Client: The surface my binder covers is a largely hydrophobic stretch of helices and loops, with charged residues around it. The target is an Abi-like protein from a marine sediment metagenome, and the binder is a two-helix miniprotein of 71 residues.

Target sequence: MINFLNIKKIQNILERTDSNNISKDCFGIDEKILSSWIHTLVYIRNLCAHHSRIWNRTLAIKPKVPNKLAEWKGISSSKIFCIFLIFKKLIIMPGEWENFKNNLLQLLEEHNDIDIKRMGFPDDWGDRINSI

Starting binder: MSKSEFAEVRFHILLFSGSSIVIVIVLYAAIAKNGKKNPKLEEEIKEALQEQDKEVEKAWKEMEELEKKEQ

A model of the two together, with the target as the first chain:
């Protein structure tokens, strides 16, 4: 059984290092965007750890929409698909991202009966995940 | 377990793994930017890193086990 992550512990660590330019230097995004995305990801992680349903869930903690990332154009921040765009941006090790992406692609190919449009996937979702 | 239940569990493991990987990356960045200015904070970050690396590895093993059972 996967353990519940204490969101306050992670937030405390980030607040004690918030004077640093982690968001800009490491990820190339605004600090408020990164803070929002981490909050959403801890929420998602904890939902999955408690086996809460997530397929068609409307996200209670929505990530801020970034201004300059074209792959976000037309994407709902209330549905799961945008979480994969967050992963694409923040998993900055190319091998780690490629491994994650291949697992997602294989899952959806093996289970092509999943209604991914209800999870916020646009028709061109593969292009958005595969773009550089 | 039904085919759709397998897919849902695999999807949850994938989301859990991705979220945990990002948290690990952010914690490494925090160490890099903290420097040696706050050794107690650095120790807390390293503890959090070890915990998350362990959980990510566990999640990938669960994914592998589910893929074996689905075949």
């Amino acid at each position: 059984m996967i353990n519940f992550l204490n969101i306050k512990k992670i937030q405390n660590i980030l607040e004690r290092t918030d004077s640093n330019n982690i968001s800009k230097d490491c990820f190339g995004i605004d600090e408020k965007i990164l803070s929002s995305w981490i909050h959403t990801l801890v929420y998602i992680r904890n939902l999955c750890a408690h086996h809460s349903r997530i397929w068609n869930r409307t996200l209670a903690i929505k990530p801020k929409v970034p201004n300059k990332l074209a792959e976000w154009k037309g994407i709902s921040s209330s549905k799961i698909f945008c979480i994969f765009l967050i992963f694409k941006k923040l998993i900055i090790m190319p091998g780690e991202w490629e491994n994650f992406k291949n697992n997602l692609l294989q899952l959806l190919e093996e289970h092509n009966d999943i209604d991914i449009k209800r999870m916020g996937f646009p028709d061109d979702w593969g292009d958005r995940i595969n773009s550089i | 377990m039904s085919k759709s239940e397998f897919a849902e569990v695999r999807f949850h493991i994938l989301l859990f793994s991705g979220s945990s990987i990002v948290i690990v990356i952010v914690l490494y960045a925090a160490i890099a930017k903290n420097g040696k200015k706050n050794p107690k904070l650095e120790e807390e970050i390293k503890e959090a890193l070890q915990e998350q690396d362990k959980e990510v590895e566990k999640a990938w093993k669960e994914m592998e086990e589910l893929e074996k059972k689905e075949q």

Consultant: The binder's first helix makes most of the interface, running from target Trp55 and His111, past Phe84 and Phe87, to Phe27. Its second helix adds contacts near target Ile13 and Arg16. All structures and outcomes here come from computation, not from measured affinities. Each trial edits the reference, meaning the best binder so far, and is compared with it.

Client: What happens in the first trial, with L14Y, I25V, N38G and I45K?

Consultant: Predicted binding is greatly reduced. Binder Tyr14 reaches target Phe84 and Phe87, but binder Phe11 loses target Ile80 and Phe84, suggesting that the rings compete for room. The shorter binder Val25 also gives up target Ile91 and Ile92.

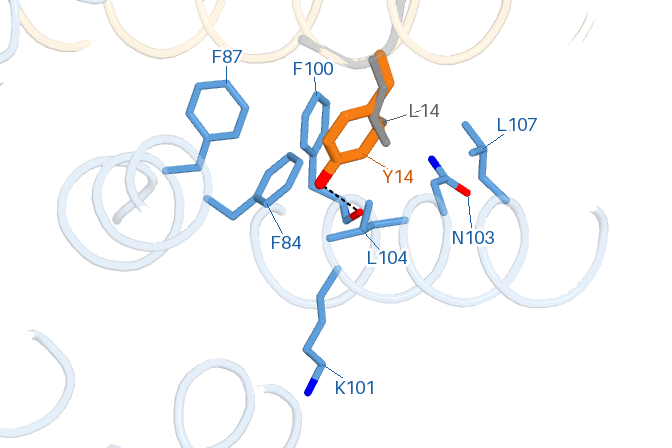
L14Y, with the old side chain gray, the new one orange, and target residues including Phe84, Phe87 and Phe100 blue. Each close-up shows one of several predicted models, with close polar atoms joined by dashes; the text counts only contacts that most of the models share.

Client: And F11L, L15I, F16Y and A48T?

Consultant: This set is predicted to boost binding and becomes the reference. Binder Leu11 keeps target Ile54, Trp55 and Met119 while releasing Ile80, Phe84 and Leu107. Binder Ile15 picks up target Ile44, Tyr16 adds target Cys48, and Thr48 settles against target Ile13. The hydrophobic side chains may fit together better, though no single replacement can be credited.

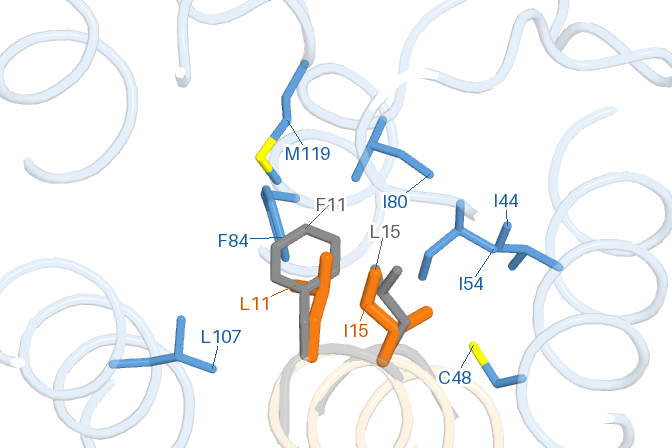
L15I and F11L among target Ile44, Cys48, Ile54, Phe84 and Met119.

Client: How about K3R, R10Q, Y16E and E47L?

Consultant: They are expected to hurt. Binder Gln10 lacks the arginine's salt bridge to target Glu110. Binder Glu16 hydrogen-bonds to the backbone of target Ala49, but loses the ring's packing against target Arg45, so a charge seems a poor substitute for aromatic surface here.

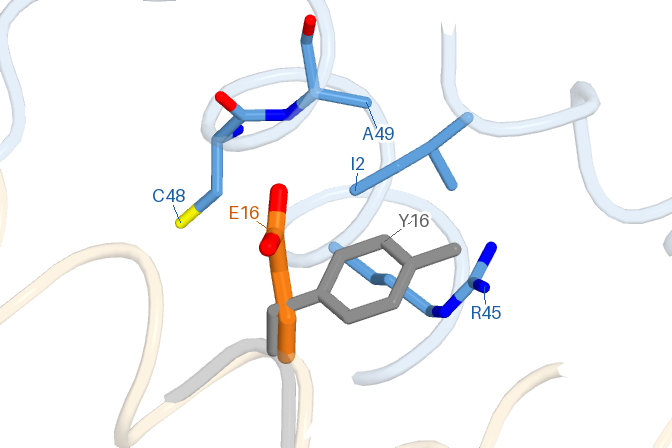
Y16E beside target Ile2, Arg45, Cys48 and Ala49.

Client: What do I15F, G18Y, V22L and T48D do?

Consultant: The calculation strongly disfavors them. Binder Phe15 reaches more of the target's hydrophobic center, and Tyr18 lies against target Phe87, Ile91 and Phe100, which glycine only grazes. Yet binder Glu8 loses its bond to the target Trp55 backbone, and Leu11 loses target Met119. Added bulk may unseat the helix.

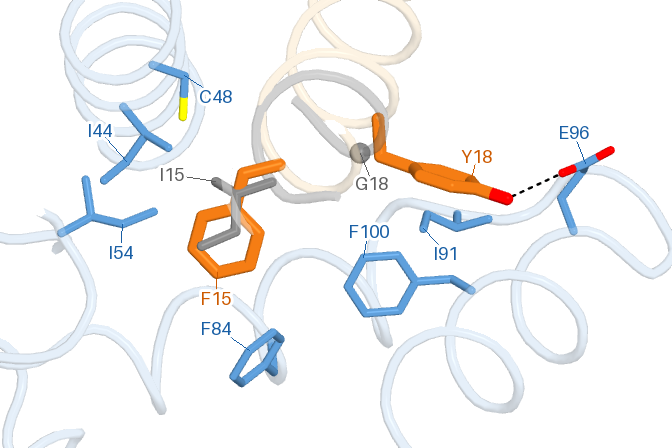
I15F and G18Y with target Ile44, Phe84, Ile91, Glu96 and Phe100.

Client: What about the trial with E8R, K33T, E47D and M63Q?

Consultant: Predicted binding is reduced. Binder Glu8 accepts hydrogen bonds from the backbone of target Ile54 and Trp55, a job arginine's side chain cannot do. Binder Thr33 drops the salt bridge to target Asp25. Both ends of the first helix thus lose polar anchors, which may explain the result.

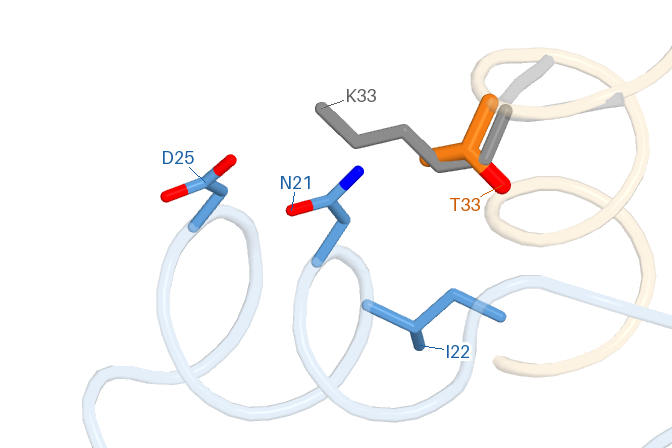
K33T near target Asn21, Ile22 and Asp25.

Client: And S20Y, L27F, A30H and Q52Y?

Consultant: These are predicted to diminish binding sharply. Binder Ser20 and Gln52 both hydrogen-bond to target Arg45, and neither tyrosine preserves that bond. Binder His30 gains a hydrogen bond to target Thr17 and Phe27 adds target Ile10, apparently too little to compensate.

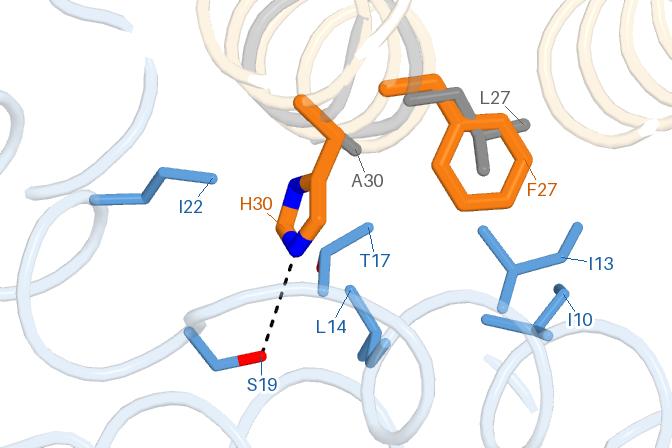
A30H and L27F with target Ile10, Ile13, Leu14, Thr17 and Ile22.

Client: How do L11Y, I15A, G18F and V22I fare?

Consultant: They are expected to hurt considerably. Binder Ala15 hardly reaches target Ile44 and Cys48, probably leaving a hollow that isoleucine fills. Binder Tyr11 and Phe18 find new hydrophobic partners, but Glu8 and Arg10 lose hydrogen bonds to target Ile54 and His111, respectively. Again, extra rings come with weakened anchors.

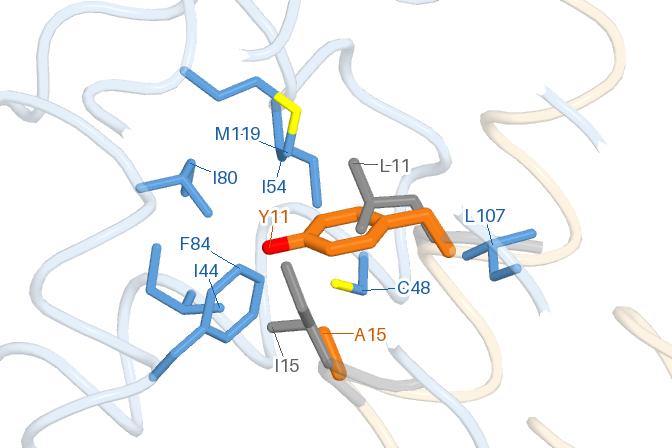
L11Y and I15A among target Ile44, Cys48, Ile54, Phe84 and Leu107.

Client: What comes of L11A, I25V, E44M and L66Y?

Consultant: The combination is disfavored by the calculation. Binder Ala11 retains only target Trp55, Val25 loses target Ile91, and Met44 cannot form the glutamate's salt bridge to target Arg16. Trimming these hydrophobic side chains likely leaves the target less well covered.

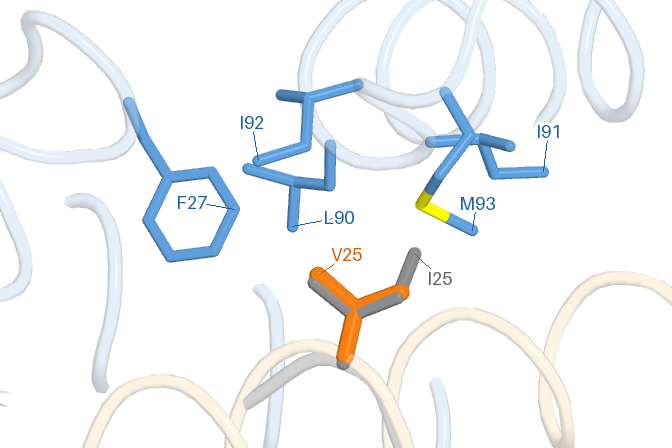
I25V beside target Phe27, Ile91, Ile92 and Met93.

Client: And R10A, L11F, I21L and K33E?

Consultant: Here predicted binding is reduced. Binder Ala10 loses target Glu110 and His111, while Glu33 puts a negative charge beside target Asp25, where lysine offers attraction. Binder Phe11 trades target Ile54 and Trp55 for a patch around Leu107, and Glu8 loses its bonds to the target backbone.

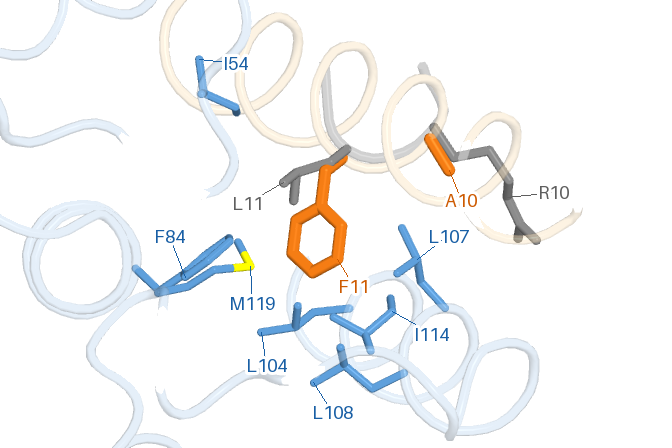
L11F and R10A with target Ile54, Phe84, Leu107, Leu108 and Met119.

Client: What about L11Y, I45E, E47K and Q52D?

Consultant: This trial is predicted to diminish binding greatly. Binder Tyr11 leaves target Ile54 and Trp55 for Leu107 and Leu108, and Glu45 sets a charge against hydrophobic target Ile13. Either could outweigh the new salt bridge between binder Asp52 and target Arg45.

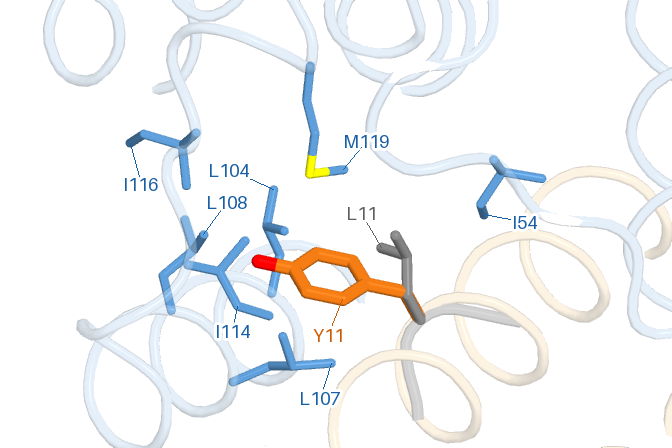
L11Y among target Ile54, Leu107, Leu108 and Met119.

Client: How do S4M, K33R, K40E and A59F compare?

Consultant: Predicted binding is improved, and all four carry forward into the new reference. Binder Met4 rests on target Trp55 and Ile114, and Phe59 reaches target Ala49, whereas the small originals contribute little. Binder Arg33 preserves the salt bridge to target Asp25, and Glu40 makes no lasting contact. The gain plausibly comes from covering hydrophobic surface at the rim.

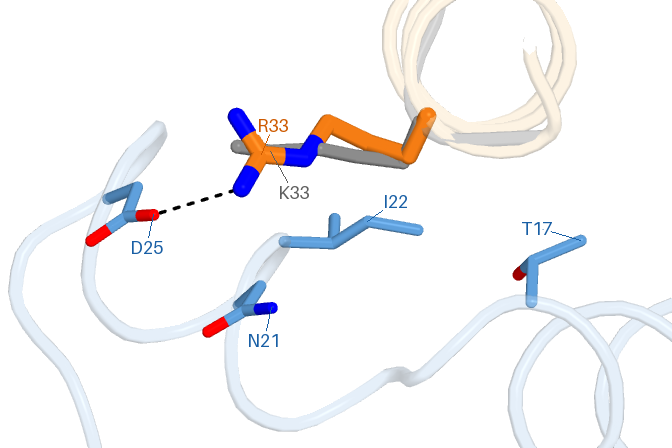
K33R near target Thr17, Asn21, Ile22 and Asp25.

Client: And A7T, E8L, Y16W and V56Q?

Consultant: That set is expected to hurt. Binder Trp16 touches the same target residues as tyrosine, and Thr7 adds a hydrogen bond to target His111. The likelier cost is binder Leu8, which touches target Trp55 but cannot bond to that loop's backbone.

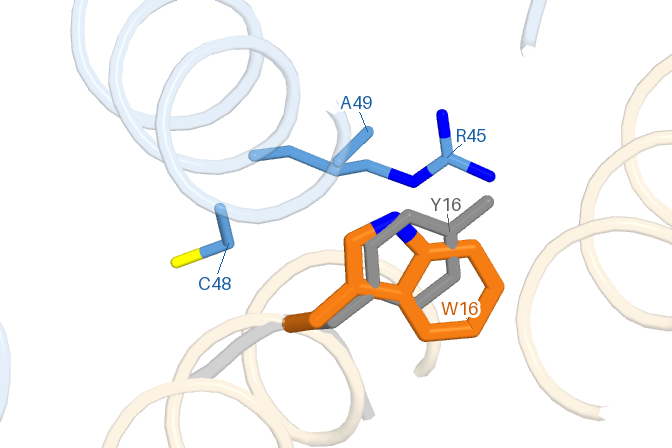
Y16W beside target Arg45, Cys48 and Ala49.

Client: What happens with E8G, R10H, L14M and V26A?

Consultant: The calculation disfavors them. Binder Gly8 lets go of the target, His10 loses target Glu110 and His111, and Ala26 draws back from target Leu14 and Phe27. Binder Met14 keeps the leucine's partners and adds target Leu107, seemingly without making up the difference.

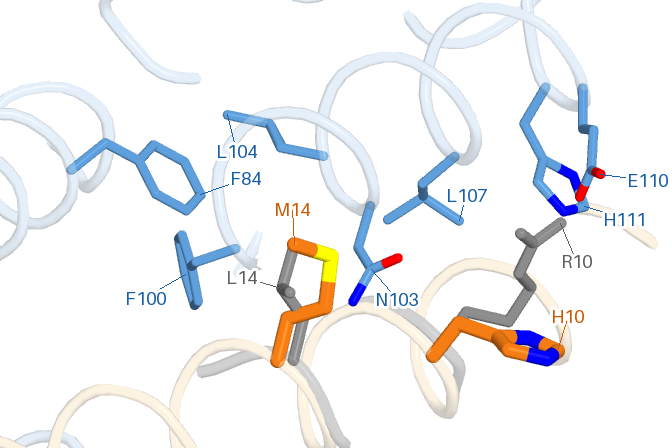
L14M and R10H with target Phe100, Leu104, Leu107, Glu110 and His111.

Client: How about R10P, L11E, E55L and E62K?

Consultant: Predicted binding is severely reduced. The binder cannot be placed reliably, so contacts offer no explanation. On general grounds, proline may disrupt the first helix, and binder Glu11 would bury a charge in a hydrophobic site.

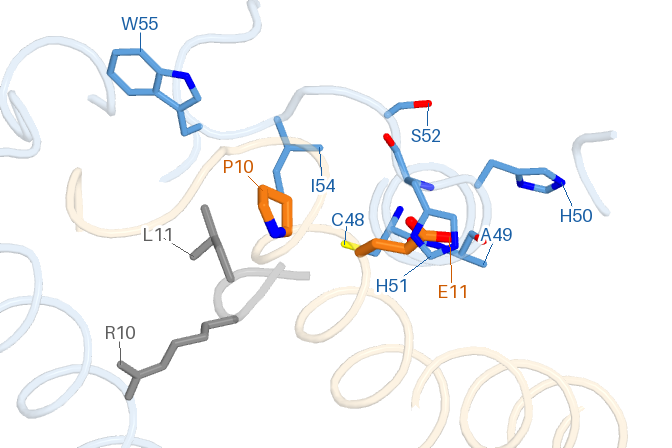
L11E and R10P, laid onto the reference's pose, near target Cys48, His51, Ile54 and Trp55.

Client: And R10E, I23V, F59M and E62N?

Consultant: These replacements are heavily disfavored by the calculation. Binder Glu10 still hydrogen-bonds to target His111, but now faces target Glu110 with a like charge, probably causing repulsion. Binder Val23 also loses target Arg45, and Met59 loses target Ala49.

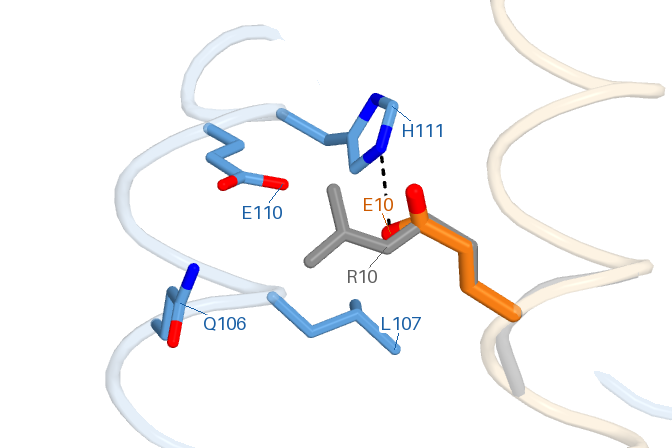
R10E beside target Gln106, Leu107, Glu110 and His111.

Client: What do E8F, R10M, E47Y and E55W do?

Consultant: They are expected to hurt badly. Binder Phe8 loses the bonds to the target backbone, Met10 the links to target Glu110 and His111, and Trp55 those to target Asn6 and Arg45. The binder also moves on the target, suggesting that these polar contacts help position it.

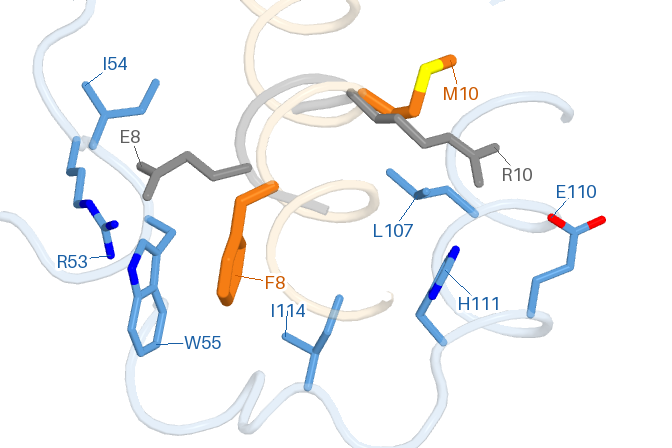
E8F and R10M with target Arg53, Ile54, Trp55, Glu110 and His111.

Client: What about A7F, I15V, Q52I and E55Q?

Consultant: This trial is favored by the calculation and becomes the reference. Binder Phe7 extends beyond the alanine's partners to target Leu107 and Met119. Binder Val15 exchanges target Phe87 for Ile54, and Ile52 swaps hydrogen bonds for contact with target Leu5. Binder Gln55 gives up a salt bridge but hydrogen-bonds to target Arg45 and the Asn3 backbone. Wider hydrophobic coverage may be the shared benefit.

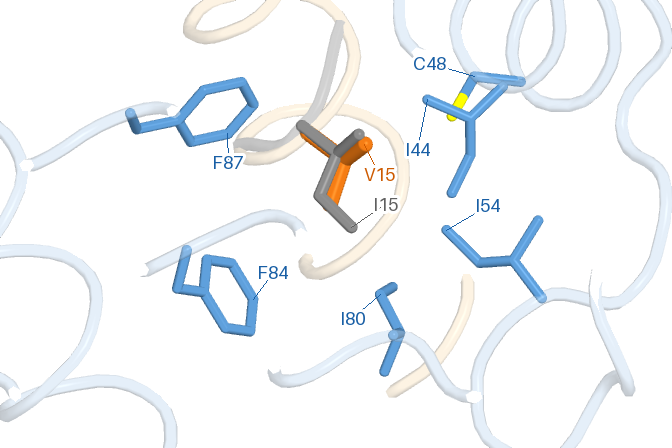
I15V among target Ile44, Cys48, Ile54, Phe84 and Phe87.

Client: Which design is best overall?

Consultant: That one, with predicted binding greatly improved over the start and a confidently modelled interface. It carries S4M, A7F, F11L, L15V, F16Y, K33R, K40E, A48T, Q52I, E55Q and A59F.

Final binder: MSKMEFFEVRLHILVYSGSSIVIVIVLYAAIARNGKKNPELEEEIKETLQEIDKQVEKFWKEMEELEKKEQ

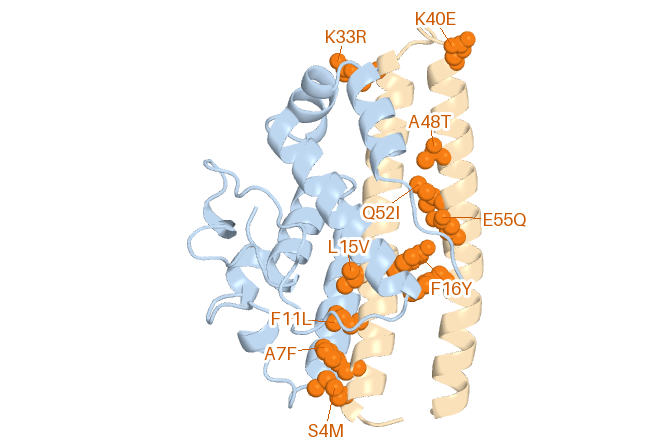
The final complex, with the target pale blue, the binder pale orange, and side chains that differ from the start as orange spheres.

Client: So what does this target want from a binder?

Consultant: Since replacements come in groups, each preference is an inference. In the center, the predictions favor medium-sized aliphatic side chains: binder Leu11, Leu14, valine or isoleucine at 15, and Ile25, with Tyr16 lying against target Arg45. At the rim, they favor larger hydrophobic groups, such as binder Met4, Phe7 and Phe59.

They also favor keeping the polar anchors: binder Glu8 for the backbone of target Ile54 and Trp55, Arg10 for target Glu110 and His111, a positive charge at 33 for target Asp25, and hydrogen-bond partners such as binder Ser20 for target Arg45. They disfavor designs that remove these anchors, put like charges together, shrink binder position 11 or 15 to alanine, or add aromatic rings at 11, 14, 15 or 18.